Designing a minibinder against an actinomycete DNA alkylation repair protein

The target is a DNA alkylation repair protein from Actinomycetes, and the sequence used may represent just one domain of it. The binder is a 94-residue minibinder. Every structure here is a prediction, and effects on binding are inferred from the computed interfaces rather than measured.

Target sequence: MTTLATTIRSALADAADPERAAGQQAYMKSTMPFRGVSLPHVRTAVRAAATGERDPAILRTSALELWDEARFREDRYAAMALLALRPARGDLAIVPLIEHMVRTGRWWDFTDDLAHRVAELHDAQPAATAALVRRWSTDDDMWVRRIAIISQLGRRDRVDAALLSDVITPNLADPEFFIRKAIGWALREYARVAPAWVAAFVAERPLSPLSRREALKHIGDQSASGTTASATVSGAATRPSRT

Starting binder sequence: MKFDFNKVDKDELRKDLAEVLGVLEEDVDIEVKDGSLYIDLKGYSPYGEPLDDAYDVYELFKRKYPDLRPKVIATEVENELGGKSHKIKVEEEN

Backbone model:
Amino acid sequence: MTTLATTIRSALADAADPERAAGQQAYMKSTMPFRGVSLPHVRTAVRAAATGERDPAILRTSALELWDEARFREDRYAAMALLALRPARGDLAIVPLIEHMVRTGRWWDFTDDLAHRVAELHDAQPAATAALVRRWSTDDDMWVRRIAIISQLGRRDRVDAALLSDVITPNLADPEFFIRKAIGWALREYARVAPAWVAAFVAERPLSPLSRREALKHIGDQSASGTTASATVSGAATRPSRT
Amino acid sequence: MKFDFNKVDKDELRKDLAEVLGVLEEDVDIEVKDGSLYIDLKGYSPYGEPLDDAYDVYELFKRKYPDLRPKVIATEVENELGGKSHKIKVEEEN
């Protein structure tokens, strides 16, 4: 293993909290044990260990080693956090690692975190990334199809609507919960900037009930209230409009 | 006369909650405590908002239990990984 990967593994061991580990493992339905380190702490430990490292090849090699030799689930979170560091971002060289991690991790915590890396690739390498996610959208592996569907989350008005349609359409009849949820999530987020486009998309296509309900959740007479930590509904409640 | 949450069919309610909240049925945990009904979402999707959850649960309870005047409270809490989840409480209004 690289010195960086060894340093990260040691830092995570030093931060272990066995009192939290069982709860984290149950929450994630993970067969791999946890050390009890929170995601924010994992990310902080990775940034600290990688301070001054500017070689993206070192970051990629360390990420692969932490992922493949993972003893605890946080080792895999740390591998993904290395790919989030500035020297590694927006570089097509991370694509084989992303694909490997999605195919071997096979769960939402890995897939959804790695989707942020693909969103950055969309900004840096738009044509190559569009071709990549179109290919991924018909893959036999549902987690590869899921990352394609959600690869534009967070891009707001930079979303390529034609690409979004192309990655969702082959998956519309898929009964898998995580695919139906991904379709709904991607459309719900795009509806915040393009509500008319999403309304038309939903009206013209056979979405599952889950995907349809999620896609339309913020369309209509809702006021944006995106910072409330608590909400109460009673009496003659009306769903607030969102923009 | 007060609504008795202990008399609801929890298995049926769990299925209905999973549908309206857009989660897996196995991730819905229901507990009745001190005259209120509590819903915990294990493995809940990170992009839900408390108001959306509160409204969806309110509409479900109003539809399923016409004798109940539901008051639904959804609160953002820290999950086991240090991220976000929701805790939902249903009680009878007044």
């Amino acid at each position: 293993m690289t010195t960086l990967a060894t340093t990260i593994r040691s830092a995570l061991a030093d931060a272990a909290d066995p009192e939290r580990a069982a709860g984290q493992q149950a929450y994630m339905k993970s067969t791999m044990p946890f050390r009890g380190v929170s995601l924010p702490h994992v990310r902080t430990a990775v940034r600290a260990a990688a301070t001054g490292e500017r070689d993206p090849a070192i970051l990629r090699t360390s990420a692969l080693e932490l992922w493949d030799e993972a003893r605890f689930r946080e080792d895999r979170y740390a591998a993904m956090a290395l790919l989030a560091l500035r020297p590694a971002r927006g570089d097509l060289a991370i694509v084989p690692l992303i694909e490997h991690m999605v195919r071997t991790g096979r769960w939402w915590d890995f897939t959804d975190d790695l989707a942020h890396r693909v969103a950055e690739l969309h900004d840096a390498q738009p044509a190559a990334t569009a071709a990549l996610v179109r290919r991924w959208s018909t893959d036999d592996d549902m987690w590869v199809r899921r990352i394609a569907i959600i690869s534009q989350l967070g891009r707001r008005d930079r979303v390529d609507a034609a690409l979004l349609s192309d990655v969702i359409t082959p998956n519309l009849a898929d009964p898998e919960f995580f695919i139906r949820k991904a379709i709904g999530w991607a459309l719900r987020e795009y509806a915040r900037v393009a509500p008319a486009w999403v309304a038309a998309f939903v009206a013209e296509r056979p979405l599952s009930p889950l995907s349809r309900r999620e896609a339309l959740k913020h369309i209509g007479d809702q006021s944006a209230s995106g910072t409330t930590a608590s909400a109460t509904v009673s009496g003659a409640a009306t769903r607030p409009s969102r923009t | 006369m007060k609504f008795d949450f202990n008399k609801v069919d929890k298995d049926e309610l769990r299925k209905d909650l999973a549908e309206v909240l857009g989660v897996l049925e196995e991730d819905v945990d229901i507990e009745v405590k001190d005259g209120s009904l509590y819903i915990d979402l294990k493995g809940y999707s990170p992009y839900g908002e408390p108001l959306d959850d509160a409204y969806d649960v309110y509409e479900l309870f109003k539809r399923k239990y016409p004798d109940l005047r539901p008051k639904v409270i959804a609160t953002e809490v820290e999950n086991e990984l240090g991220g976000k989840s929701h805790k939902i409480k249903v009680e009878e209004e007044n």

The site spans several target helices and a stretch near the C-terminus. Target residues Ala229 to Val233 pair with the binder's third strand, while the binder's second helix faces the basic target residues Arg188, Lys217, Arg239 and Arg242. Binder loops reach target Lys29, Phe177, Phe178, Lys181 and Trp185, as well as a largely nonpolar patch around Tyr27, Met28, Phe34 and Leu39.

All changes are in the binder. Each mutant is made from, and compared with, the best design so far, called the template.

Mutant 1. Pro46 to Asp is predicted to be neutral. The loop proline has no lasting contact with the target, whereas the aspartate forms salt bridges with target Lys181 and Arg188 and a hydrogen bond with Trp185. It also sits near the like charge of target Glu214, which may offset those gains. The starting design remains the template.

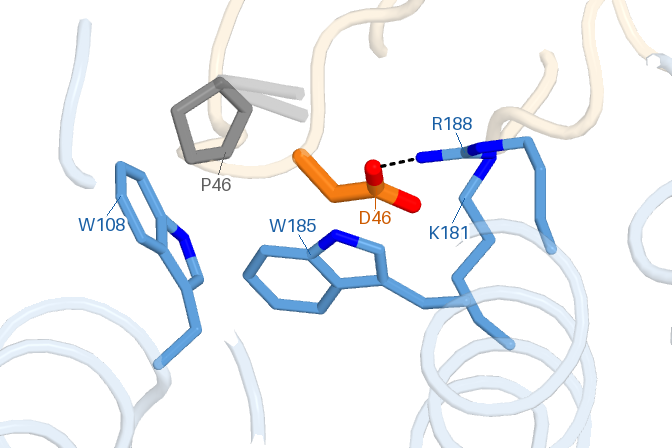
Pro46 to Asp, with the old side chain in gray, the new one in orange, and target Trp108, Lys181, Trp185 and Arg188 in blue. In every panel, a dashed line is a polar contact in that particular model; the discussion ignores those that don't recur across predictions.

Mutant 2. Tyr47 to Lys leaves predicted affinity about the same. The loop tyrosine lies against target Lys181, Trp185 and Arg188. Lysine keeps only the Trp185 contact and the backbone hydrogen bond to Arg188, so the aromatic ring appears dispensable. The change is not kept.

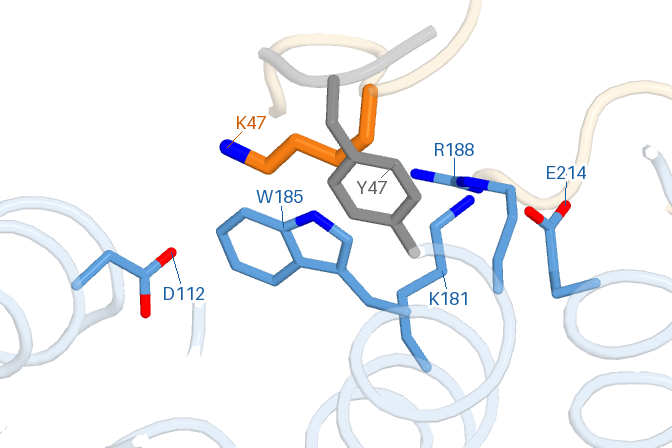
Tyr47 to Lys beside target Lys181, Trp185 and Arg188.

Mutant 3. Tyr55 to Phe, Asp56 to Gln, Val72 to Phe and Ile73 to Tyr are together strongly disfavored by the calculation, which finds no reliable binding arrangement. In the template's second helix, Tyr55 rests against target Val233, Thr238 and Arg239, and Asp56 pairs with Lys217. Binder residues 72 and 73 line the strand pairing. Lost charge or crowding of the strand could be responsible, and the template stands.

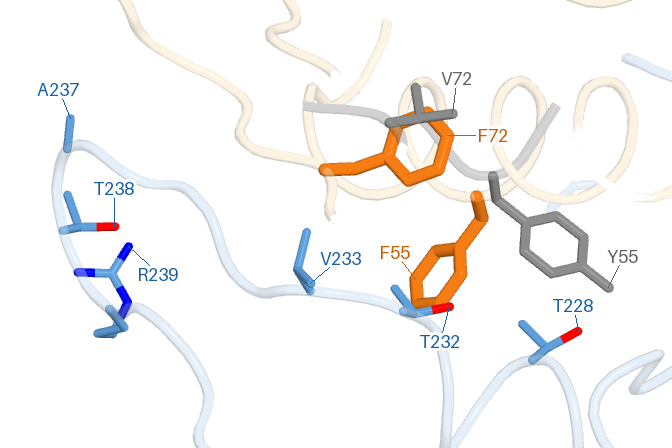
Tyr55 to Phe and Val72 to Phe near target Thr232, Val233, Thr238 and Arg239.

Mutant 4. Glu93 to Gln comes out level with the template. This residue, near the binder's C-terminus, loses its hydrogen bond to target Ser234 but keeps the one to the Gly235 backbone. Neither the charge nor the lost bond seems to matter much, and the glutamate stays.

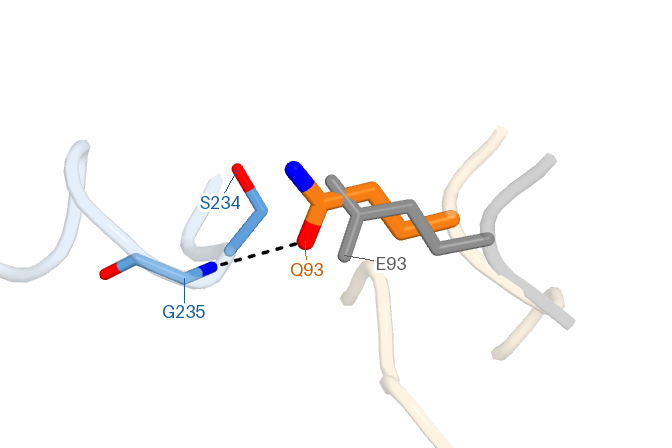
Glu93 to Gln beside target Ser234 and Gly235.

Mutant 5. Asp27 to Gln, Asp56 to Glu, Val72 to Ala and Asn79 to Met come out far behind in the prediction and are dropped. The complex is too uncertain to read new contacts from. The changes remove the charge that pairs with target Lys29, lengthen the partner of Lys217, trim a strand residue opposite Val233 and replace an amide that hydrogen-bonds to Tyr27. Their separate effects are unknown.

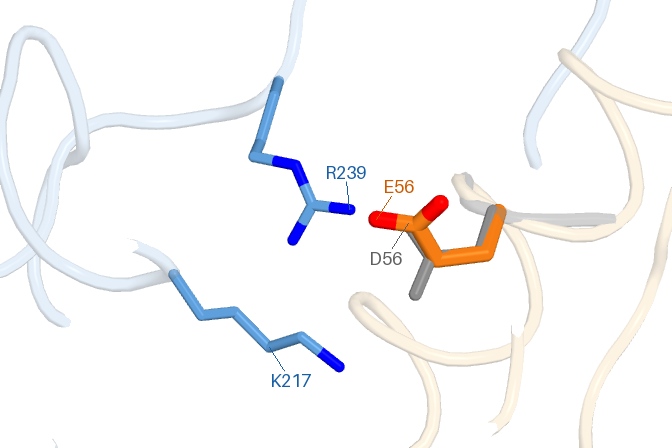
Asp56 to Glu, overlaid on the template's pose, with target Lys217 and Arg239.

Mutant 6. With Leu24 to Val, Asp27 to Glu, Tyr58 to Phe and Pro70 to Ala, predicted affinity is much lower, and the binder has no dependable placement. In the template, Leu24 meets target Phe177 and Phe178, Asp27 pairs with Lys29, and Tyr58 hydrogen-bonds to the Gly235 backbone. Pro70 only grazes the target but may help shape the binder's third strand. The contacts do not single out a cause, and the set is discarded.

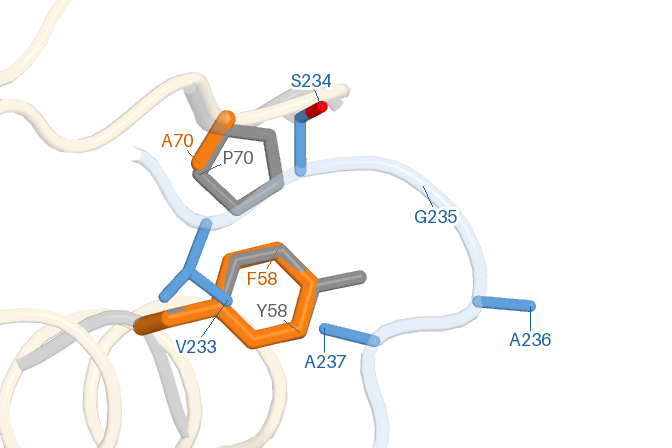
Tyr58 to Phe and Pro70 to Ala, overlaid on the template's pose, with target Val233, Ser234 and Gly235.

Mutant 7. Leu21 to Ala, Leu24 to Phe, Asp27 to Asn and Glu49 to Tyr are predicted to be strongly deleterious as a group, leaving the docking unresolved. Binder Leu21 and Glu49 have little target contact in the template, though shrinking a helix leucine could loosen the binder's own fold. The other changes put a larger group by target Phe177 and remove the charge facing Lys29. None is kept.

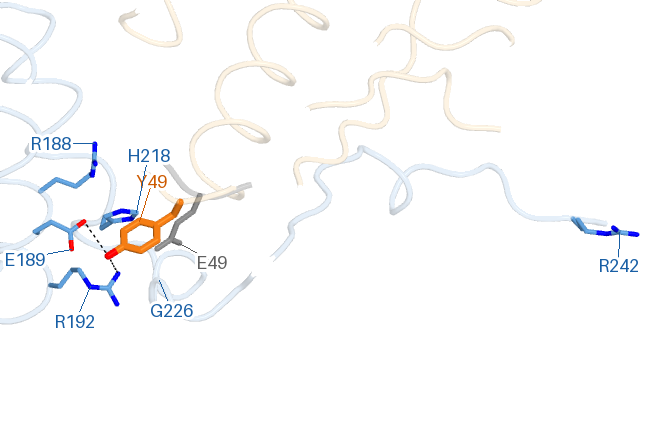
Glu49 to Tyr near target Arg188, Arg192, His218 and Arg242.

Mutant 8. Gly22 to Trp, Asp56 to Trp, Val72 to Gly and Ile73 to Asn fall far behind the template in the prediction, with no trustworthy complex. Tryptophans replace a loop glycine whose backbone binds target Lys181 and the acid paired with Lys217. Glycine and asparagine also favor strands less than valine and isoleucine do, so the pairing with target Val233 may suffer. The template is unchanged.

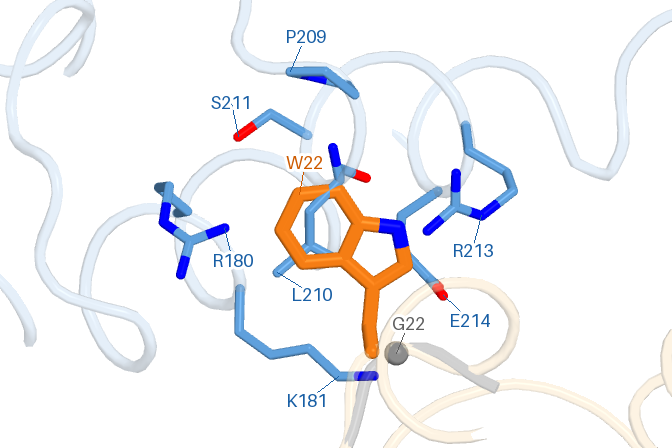
Gly22 to Trp, overlaid on the template's pose, with target Lys181, Leu210, Arg213 and Glu214.

Mutant 9. Glu93 to Pro makes no real difference to the calculation and is not adopted. Proline gives up the hydrogen bonds to target Ser234 and Gly235 and makes no persistent contact in their place. Together with the glutamine mutant, this suggests that the end of the binder contributes little.

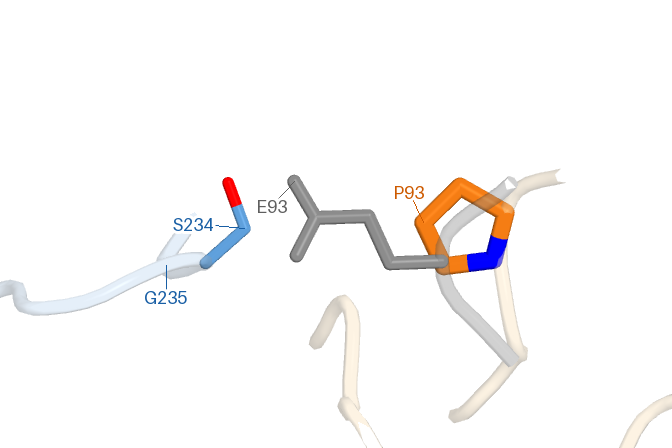
Glu93 to Pro beside target Ser234 and Gly235.

Mutant 10. Tyr58 to Val is neutral in the prediction. The smaller helix residue still touches target Val233 but loses Ser234 and the hydrogen bond to Gly235. Binder Lys62 now bonds to that glycine's backbone and may compensate, although binder Lys71 and Glu93 lose contacts nearby. Tyrosine is retained.

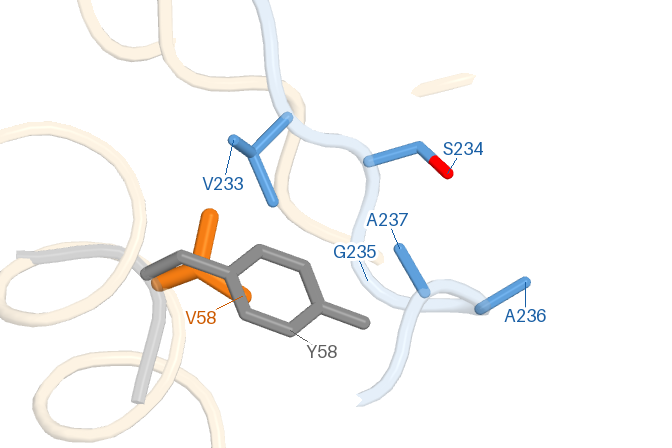
Tyr58 to Val along target Val233 to Ala237.

Mutant 11. The calculation strongly disfavors the combination of Val20 to Asp, Leu51 to Gln, Tyr58 to Ile and Leu81 to Ser. Binder residue 20 stays marginal, residue 51 leaves target Ala231, and residue 58 leaves Val233. Serine only brushes the target, where Leu81 nestles among Tyr27, Met28, Phe34 and Leu39 and bonds to the Leu39 backbone. Losing nonpolar contact in several places is a plausible cause, and the set is dropped.

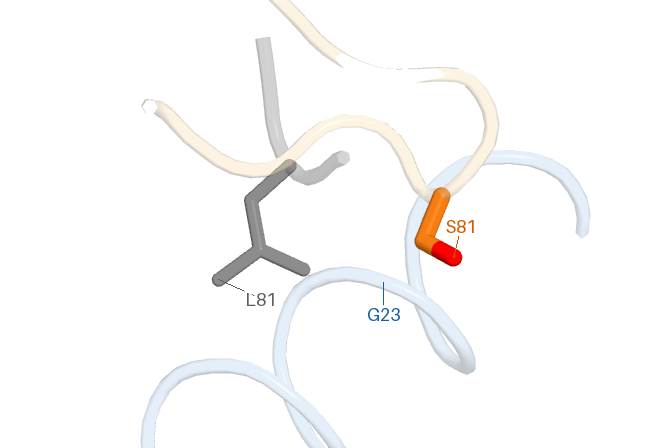
Leu81 to Ser near target Gly23, with the earlier binder overlaid on the new pose.

Mutant 12. Glu76 to Arg gives lower predicted affinity and is not kept. This strand residue retains its backbone hydrogen bond with target Ala229 but no longer packs against it. Reversing the charge may also be unhelpful on a binder facing so many basic residues, though no specific repulsion appears.

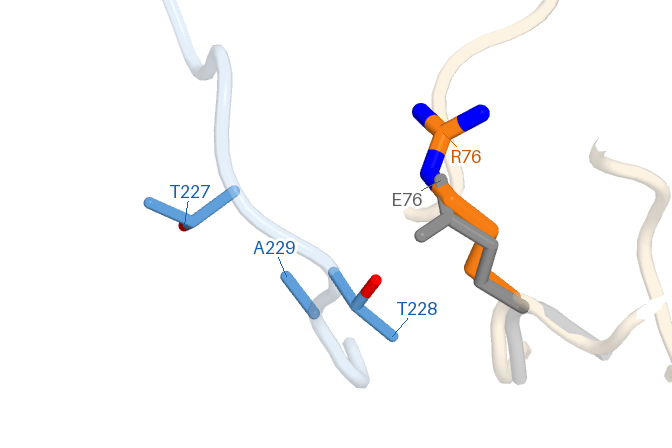
Glu76 to Arg beside target Thr227, Thr228 and Ala229.

Mutant 13. Asp27 to Gln, Tyr55 to Asn, Asp56 to Glu and Glu93 to Asp are predicted to be highly deleterious. The salt bridges to target Lys29 and Lys217 disappear, and Asn55 only skims Val233, which the tyrosine covers. Asp93 loses its hydrogen bonds too, but the earlier single changes there suggest that the damage lies among the other three. The starting design is still the template.

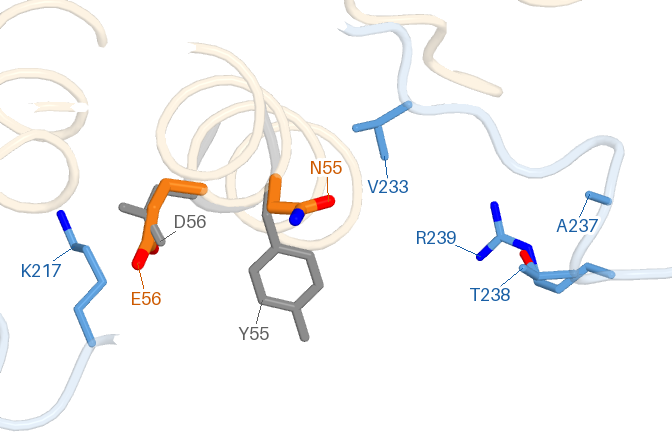
Tyr55 to Asn and Asp56 to Glu with target Lys217, Val233, Thr238 and Arg239.

Mutant 14. Leu81 to Ile comes out ahead in the prediction. Isoleucine keeps the contacts with target Gln24, Met28, Phe34 and Leu39, including the backbone hydrogen bond, while contact with Tyr27 drops out in this model. Elsewhere, binder Glu49 and Pro50 engage target Thr228. The branched side chain may seat the loop better, but the local contacts do not explain the gain. This mutant becomes the template.

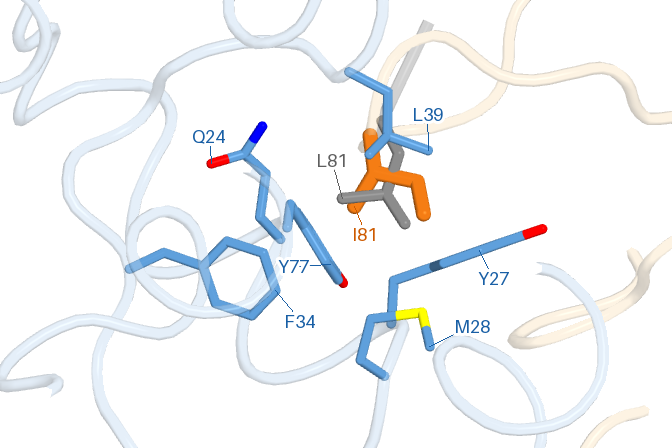
Leu81 to Ile among target Gln24, Tyr27, Met28, Phe34 and Leu39.

Mutant 15. Glu26 to Trp lowers predicted affinity sharply. The loop residue still lies against target Lys29 but cannot form the salt bridge, and the hydrogen bond from binder Glu49 to target Thr228 also disappears. The lysine probably needs a complementary charge more than a large surface, although the bulk of tryptophan could itself be a problem. The template keeps Glu26.

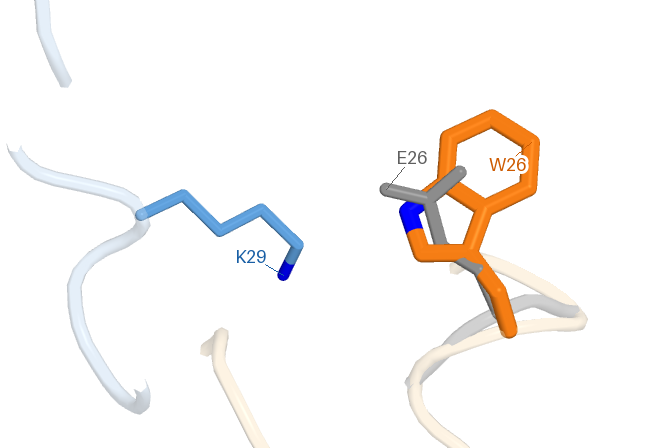
Glu26 to Trp beside target Lys29.

Mutant 16. Gly22 to Ser, Leu24 to Glu, Pro46 to Asp and Gly83 to Phe are jointly predicted to be beneficial. Ser22 keeps the backbone bond to target Lys181 and adds hydrogen bonds to Arg213 and Glu214, while Glu24 touches Phe177 as leucine does. Asp46 pairs with target Arg188 and lies against Lys181 and Trp185, which binder Tyr47 now leaves. Phe83, in the fourth strand, reaches target Met28, Leu39, Trp108 and Asp109, where glycine makes no lasting contact.

Asp46 alone is neutral in the starting design, so the added contacts of Ser22 and Phe83 are plausible sources of the gain, but neither is tested separately. All four changes enter the template.

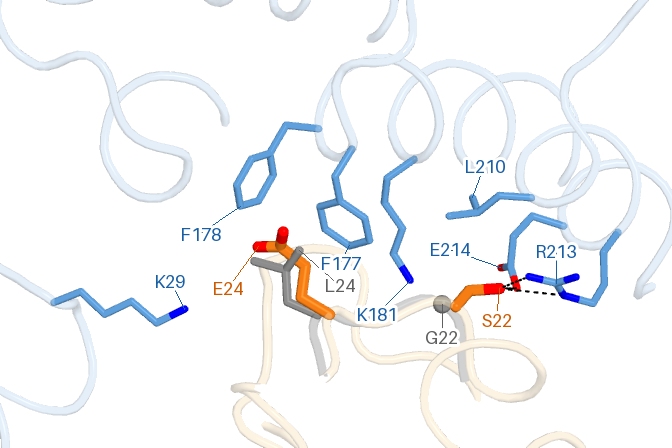
Gly22 to Ser and Leu24 to Glu near target Phe177, Lys181, Arg213 and Glu214.

Mutant 17. Ser22 to Glu, Glu26 to Gln, Ala74 to Tyr and Asn79 to Tyr are heavily disfavored, and the calculation yields no credible complex. Glu22 would put a negative charge near target Glu214, and Gln26 cannot form the Lys29 salt bridge. The tyrosines add bulk to the third strand, opposite target Ala231 and Tyr27. Any of these could contribute, and none is carried forward.

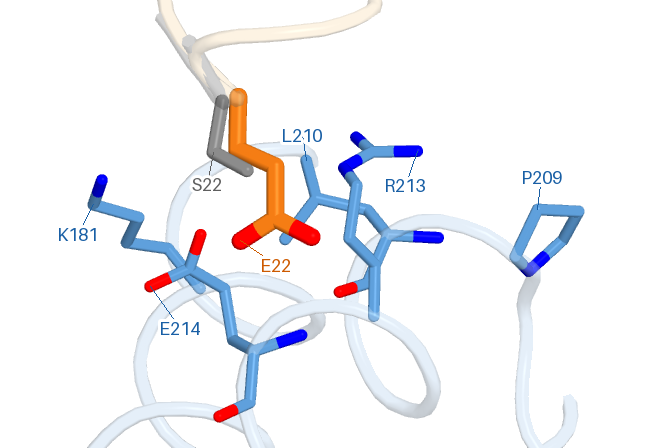
Ser22 to Glu, overlaid on the template's pose, with target Lys181, Leu210, Arg213 and Glu214.

The best design is mutant 16, which carries Gly22 to Ser, Leu24 to Glu, Pro46 to Asp, Leu81 to Ile and Gly83 to Phe. It comes out far ahead of the starting design in the prediction, with a confidently modelled interface.

Final binder sequence: MKFDFNKVDKDELRKDLAEVLSVEEEDVDIEVKDGSLYIDLKGYSDYGEPLDDAYDVYELFKRKYPDLRPKVIATEVENEIGFKSHKIKVEEEN

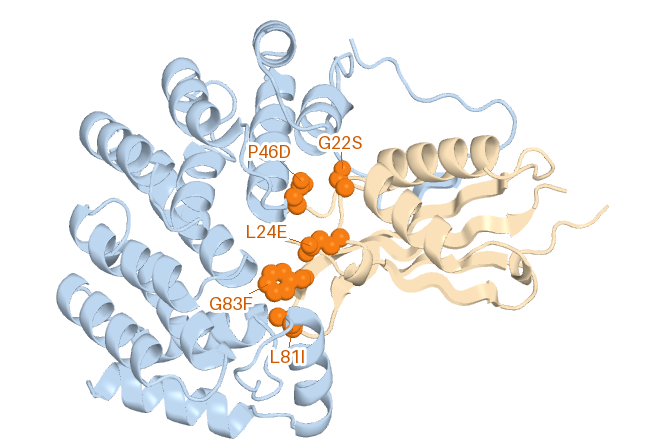
The final complex, with the target in pale blue, the binder in pale orange, and side chains that differ from the start as orange spheres.

For this target, the predictions favor nonpolar side chains against the patch around Met28 and Leu39. Isoleucine is preferred to leucine at binder position 81, and Phe83 extends the contact to target Trp108. They also favor acidic partners for the target's basic residues, most clearly Glu26 for Lys29. Binder Asp27, Asp52 and Asp56 make further salt bridges, and Glu76 is preferred to arginine. A small polar residue at binder position 22 fits beside target Arg213 and Glu214, though the support for Ser22 and Phe83 comes only from a combined change.

The best model also preserves the backbone pairing of binder Val72, Ala74 and Glu76 with target Ala229 to Val233, flanked by binder Leu51 and Tyr55. Binder positions 46, 47, 58 and 93 tolerate the single changes tried. The predictions argue against removing the acid at position 26 or reversing the charge at 76. With less certainty, they also discourage altering the paired strand or making positions 51, 55 and 81 polar, since every combination that does so is strongly disfavored.